The binding site on the 16S rRNA (guanine(966)-N(2))-methyltransferase RsmD from Caldicellulosiruptor poses a problem of mixed chemistry. Hydrophobic side chains lie among acidic, basic and amide groups, spread over helices, strands and loops. A binder must cover the nonpolar surface without stranding the polar groups beside it.

Target sequence: MRVISGQNKGRRLKSANIQGLRPTSDRVKEALFNMLSPFLNEEVVVADFFAGTGNVGIEFLSRGVKEVVFVEKDERCVHLIKENLKDLGLSERAKVFKTDVLRFLRSKHCPIFDIIFLDPPYKSTYAAECIEEILKNNKISQNGLIVIESNLDFNFESAKLTILRQREYGDTKITIFSFGGRQF

Starting 67-residue minibinder: MTLVEALEEAIRTPGGRNNFALAFFQYINREGADPEEALEETKRYVKENGLDEYLKVVEAIEREIAQ

In silico complex, binder last:
Amino acid sequence: MRVISGQNKGRRLKSANIQGLRPTSDRVKEALFNMLSPFLNEEVVVADFFAGTGNVGIEFLSRGVKEVVFVEKDERCVHLIKENLKDLGLSERAKVFKTDVLRFLRSKHCPIFDIIFLDPPYKSTYAAECIEEILKNNKISQNGLIVIESNLDFNFESAKLTILRQREYGDTKITIFSFGGRQF
Amino acid sequence: MTLVEALEEAIRTPGGRNNFALAFFQYINREGADPEEALEETKRYVKENGLDEYLKVVEAIEREIAQ
């Protein structure tokens, strides 16, 4: 795994074999960030929920977003994320929480995000539950994006969200929802 | 509203560069929209109004729709 672009381009990330962990491939990460590139700048606050190794959240930081909040329940993943952030000089623009995503969304520590990235376990209802909790607790900014990495079977509909972009890459689907809308 | 009206609204609100890109993609997702025509209109708008801080956003949009 390596950083694709930005200030840390080409740097390798420390990794580990953690049972049940499926990091976003470099191919999927490249495709994801091509879609997101127009939305990234130094004012953007990002969530990396179910962060795993932090692969995606670190890419956001390398591309110059204001801040990334990593939420991950597995202590081994949390240590790995923190180690990589330190090695890359990114710690000052990052926060790492060892907790459950739904619990974090309900806590006073959860800020409002401009982009929320979700990569929950494939065989769970967590993606839908997290999206509903984000909306209930007003944790996405006006005109923010909710980004889901999922298997191909994922579907979610809400009156508050519109699919802005959706692409399939092998057995992986990337869905970008926009919050709010415009009448043309 | 027109594409240009949406772009104007976007730059007047907080988070303007992000909101600018969002307005563009919301526009081209409508039935009958032509992404290349929308891009050319967006480029013209930026050029005619001296919006140099949006040039990088327009370049990123162009790269995405070229795929």

All structures and changes in binding described here come from computation, not measurement. Each step makes one mutation in the current lead, which is initially the starting design.

## Step 1: N18W

N18W appears beneficial to predicted binding. In binder helix 2, N18 only grazes target F39, N41 and V44. The tryptophan lies against target F39, V44, D114, I115, N143, G144 and L145, and hydrogen bonds to the N143 backbone. A longer side chain probably helps by reaching this partly hydrophobic pocket.

Elsewhere, binder E9 and A10 settle against target F184 and binder T13 hydrogen bonds to target R182, while binder M1 and R17 lose contacts. The variant becomes the current lead.

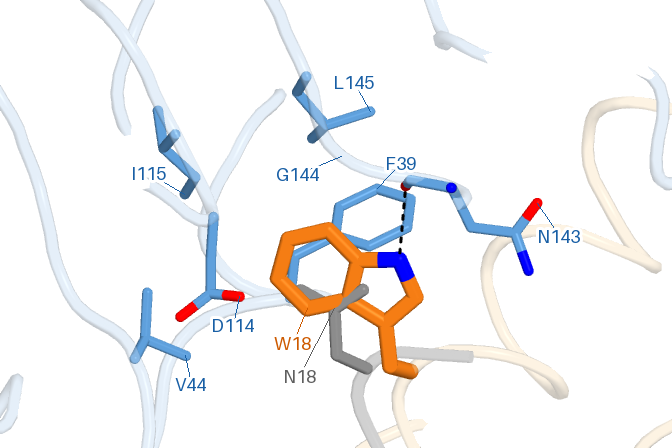
N18W, with the old side chain in gray, the new one in orange, and target F39, V44, D114, I115, N143, G144 and L145 in blue. These views use one predicted model apiece and draw its polar contacts as dashes; the description keeps to bonds found in a majority of the models.

## Step 2: R63E

The binder bearing R63E is predicted to hold the target about as well as the current lead. In helix 4, R63 merely brushes target S37, and glutamate finds no lasting partner, which may explain why reversing the charge matters so little. The lead is unchanged.

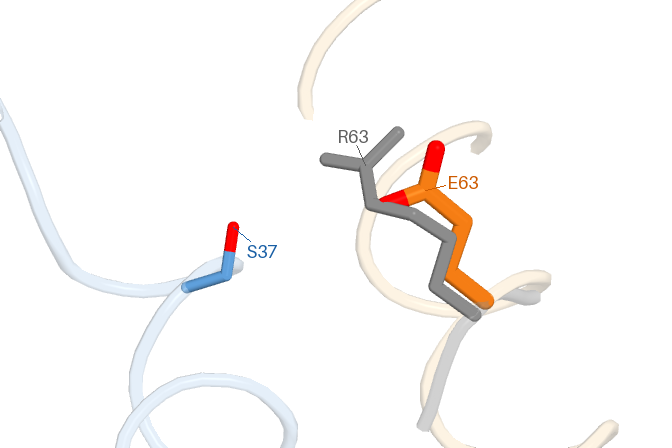
R63E beside target S37.

## Step 3: E64N

The model estimates that E64N diminishes binding. E64, in helix 4, rests on target M35 and R165 and forms salt bridges with R165 and R167. Asparagine hydrogen bonds to target R165 and the N34 backbone instead, and binder Q67 loses contacts with target A31 and N34. Neutral hydrogen bonds seem a poor substitute for a carboxylate facing two arginines. E64 is retained.

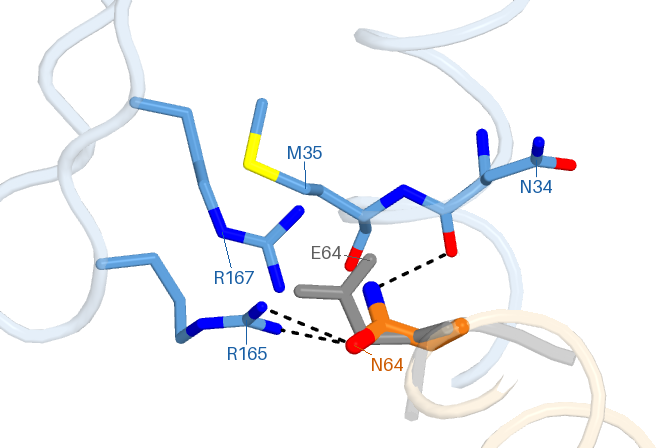
E64N with target N34, M35, R165 and R167.

## Step 4: E9D

Between the current lead and the E9D variant, neither is clearly the better predicted binder. Aspartate at this helix 1 position keeps both the salt bridge to target R182 and the contact with target F184, so the shorter reach apparently suffices. The lead keeps E9.

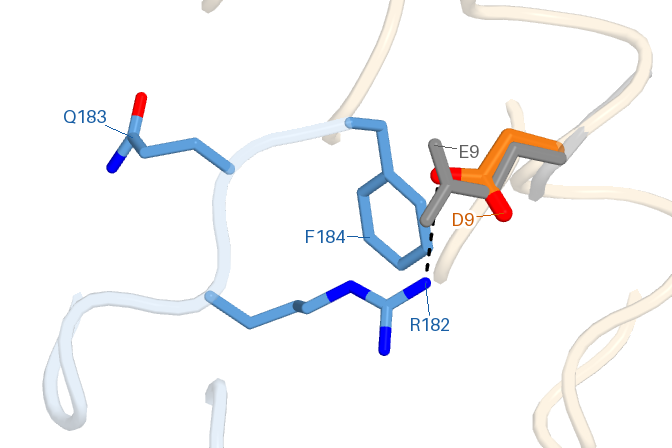
E9D with target R182, Q183 and F184.

## Step 5: N29Q

Computed against the current lead, N29Q is strongly negative for binding. N29, in helix 2, hydrogen bonds to the backbone of target L164, a strand residue. Glutamine loses that bond and only skims target I163 and L164. The extra methylene probably puts the amide out of position for a partner that has little freedom to move. The mutation is discarded.

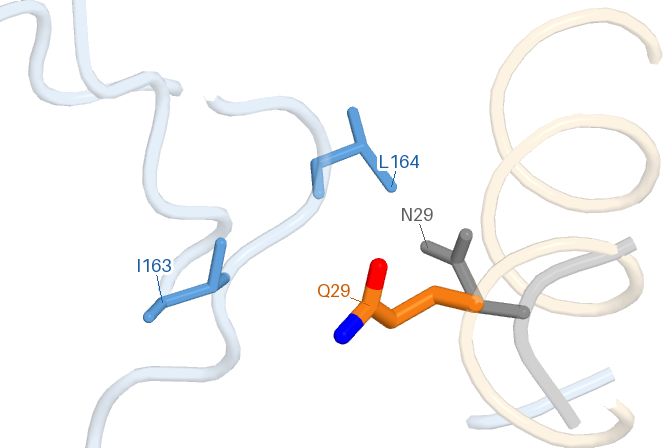
N29Q with target I163 and L164.

## Step 6: F25W

F25W is modelled as binding far worse than the current lead. Both rings at this helix 2 position contact target F39, L164 and R165, although with tryptophan binder Q67 loses contacts with target A31 and N34. These changes do not explain so large a decline; the bulkier indole may simply fit poorly. F25 stays.

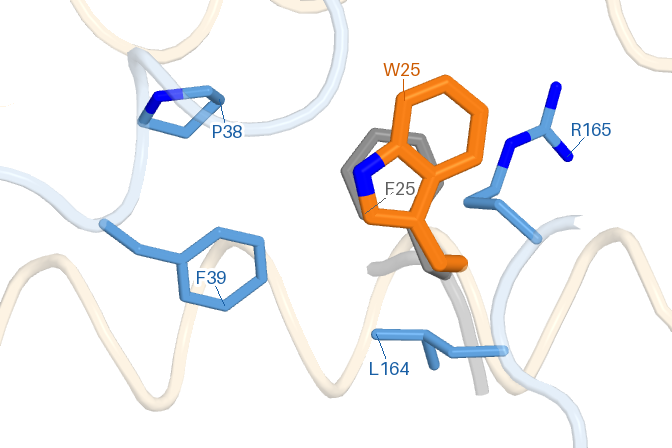
F25W with target P38, F39, L164 and R165.

## Step 7: R30L

R30L appears detrimental to computed binding. From the loop after helix 2, R30 hydrogen bonds to the backbone of target F184. Leucine cannot make this bond and has only a glancing contact with target R182.

Binder Q26 gains contact with F184, but binder E9 and A10 lose theirs, and binder T13 loses its bond to R182. The arginine may help hold this end of the target chain against the binder. It is retained.

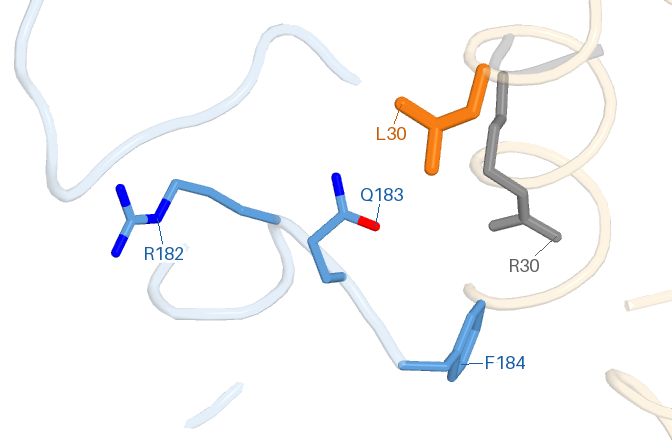
R30L with target R182, Q183 and F184.

## Step 8: G15R

The binder bearing G15R is expected to grip the target better than the current lead. G15, in the loop before helix 2, has no persistent target contact, whereas arginine forms a salt bridge with target D114. The new charge pair likely accounts for the gain, which comes despite the loss of the hydrogen bond from binder T13 to target R182. The current lead now carries N18W/G15R.

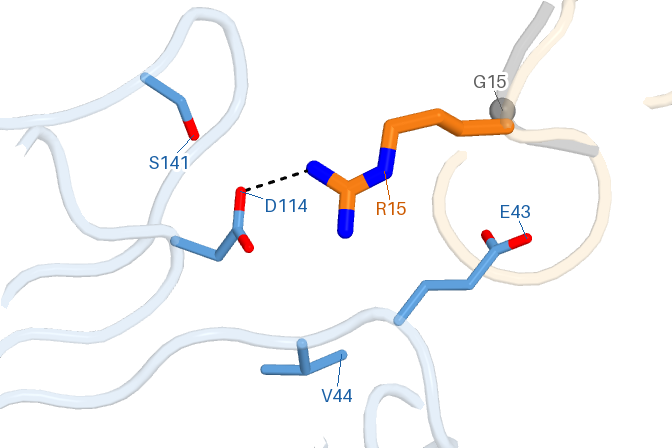
G15R with target E43, V44, D114 and S141.

## Step 9: W18K

The model estimates that W18K leaves binding essentially unchanged. Lysine gives up most of the tryptophan's pocket contacts but still touches target F39 and hydrogen bonds to the backbone of target N143. Binder R15 gains contacts with target E43 and D114, while binder N19, Q26 and E64 each lose a hydrogen bond.

Reaching F39 and the N143 backbone may therefore matter more than aromatic bulk, although R15 could be compensating. The lead keeps W18.

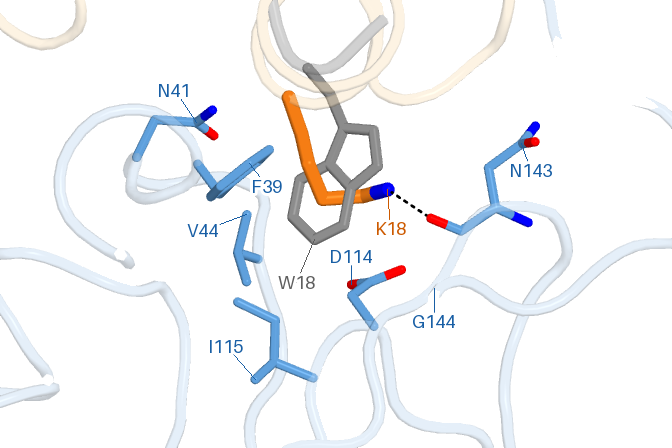
W18K with target F39, N41, V44, D114, I115, N143 and G144.

## Step 10: A60L

Neither the A60L variant nor the current lead emerges as the stronger predicted binder. From helix 4, alanine and leucine both lie against target S37 and P38. The larger side chain finds no new partner, suggesting room to spare but little to gain. A60 remains.

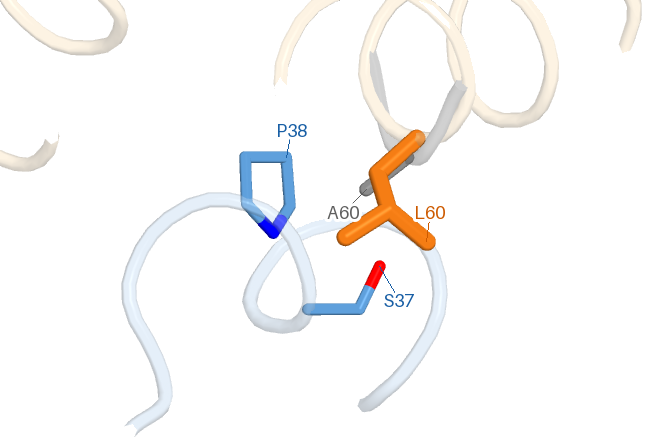
A60L with target S37 and P38.

## Step 11: F25D

Relative to the current lead, the computed effect of F25D on binding is strongly negative. Aspartate forms a salt bridge with target R165 but surrenders the ring's packing against target P38, F39, L164 and R165. Binder E64 also loses some contact with target R165 and R167.

One charge pair seems unable to replace this largely nonpolar contact. Together with F25W, the result suggests that both size and hydrophobicity matter here. F25 is kept.

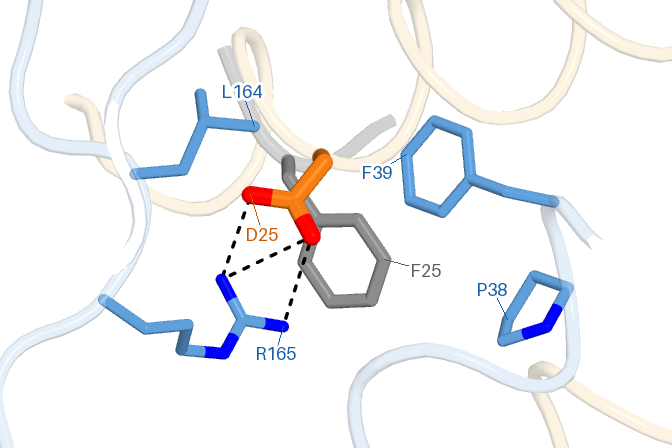
F25D with target P38, F39, L164 and R165.

## Step 12: N29S

N29S comes out worse than the current lead in predicted binding. Serine scarcely reaches target L164 and the hydrogen bond to its backbone disappears, along with contacts from binder E64 and Q67 to target R167 and A31, respectively. Since longer and shorter polar residues both lose the L164 bond, asparagine probably supplies the geometry it needs. N29 stays.

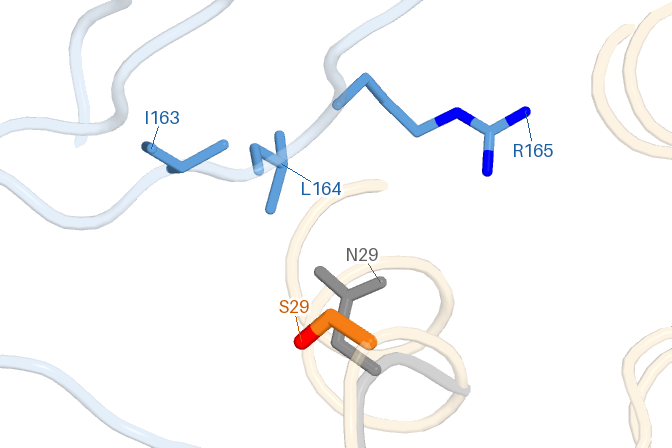
N29S with target I163, L164 and R165.

## Step 13: E9R

E9R appears inconsequential for modelled binding. Arginine preserves the contact with target F184 but loses the salt bridge to target R182, which now sits near the like charge of binder R30. That bridge seems dispensable, as all three residues tried at position 9 touch F184 and fare similarly. The lead is unchanged.

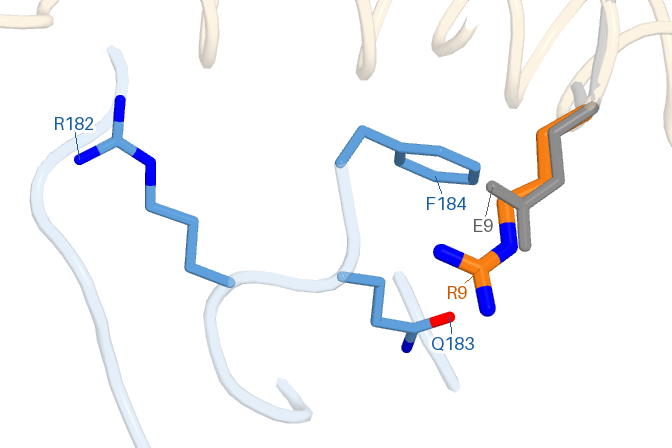
E9R with target R182, Q183 and F184.

## Step 14: E64F

The binder bearing E64F is predicted to bind less well than the current lead. Phenylalanine still lies on target M35 and R165, but both salt bridges and a backbone hydrogen bond to target R167 are gone. Binder F25 and Q67 also lose contacts, although binder R17 gains a salt bridge with target E43. As with E64N, the missing negative charge is the likely cause. E64 is kept.

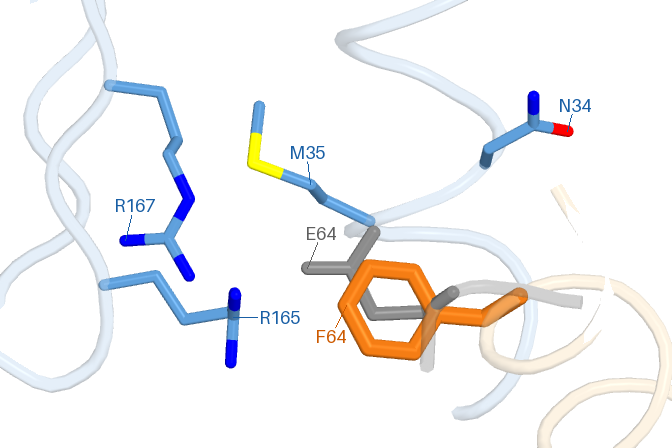
E64F with target N34, M35, R165 and R167.

## Step 15: Q26N

The model estimates little change in binding from Q26N. In helix 2, Q26 hydrogen bonds to the backbone at target R182 and F184 and touches target Q183. Asparagine only rests against R182, and binder E9 loses its salt bridge to that residue. The contacts do not explain why these losses are tolerated. Q26 remains.

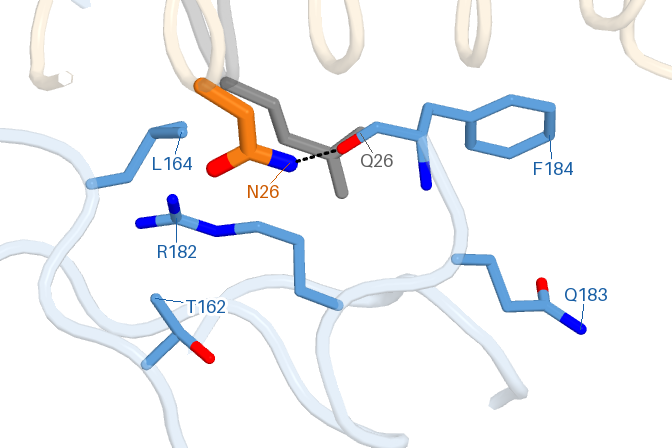
Q26N with target T162, L164, R182, Q183 and F184.

## Step 16: Q67W

The current lead and the Q67W variant are about even as predicted binders. At the binder's C-terminus, Q67 touches target A31 and N34 and hydrogen bonds to both. Tryptophan loses those bonds but keeps the packing and extends it to target Y169, possibly an even trade. The mutation is not carried forward.

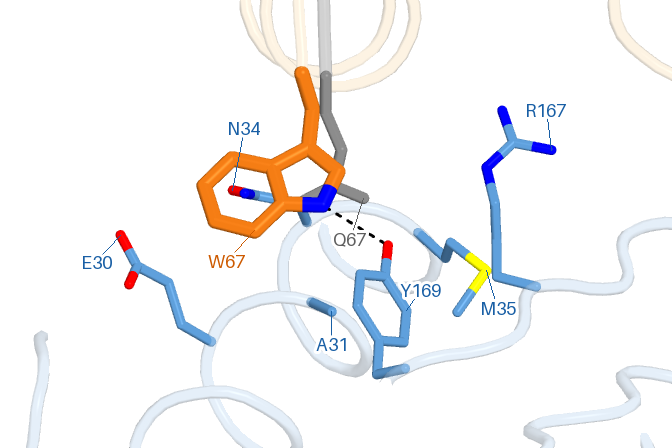
Q67W with target E30, A31, N34, M35, R167 and Y169.

## What the predictions favor

The best design overall carries N18W/G15R. Its interface is modelled with confidence, and it is predicted to bind far better than the starting design.

Final sequence: MTLVEALEEAIRTPRGRWNFALAFFQYINREGADPEEALEETKRYVKENGLDEYLKVVEAIEREIAQ

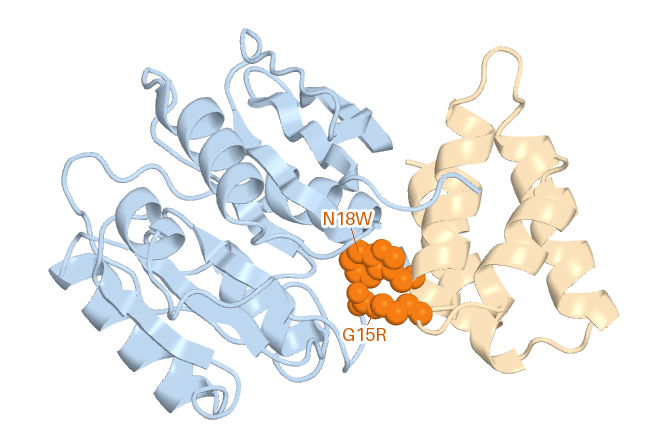
The final complex, with the target in pale blue, the binder in pale orange, and the side chains that differ from the start as orange spheres.

The predictions favor an interface centered on binder helix 2, with phenylalanine at 25 against target P38, F39, L164 and R165, and asparagine at 29 bonded to the target L164 backbone. Position 18 suits a long side chain that reaches target F39 and the N143 backbone, with tryptophan and lysine comparable when R15 is present.

Around this core, they favor arginine at binder position 15 facing target D114, arginine at 30 bonded to the target F184 backbone, and glutamate at 64 facing target R165 and R167. Binder positions 9, 26, 60, 63 and 67 tolerate the replacements tried, without predicted gain.

The changes to avoid, by these predictions, are a larger ring or a small acid at binder position 25, a longer or shorter polar residue at 29, leucine at 30, and loss of the negative charge at 64.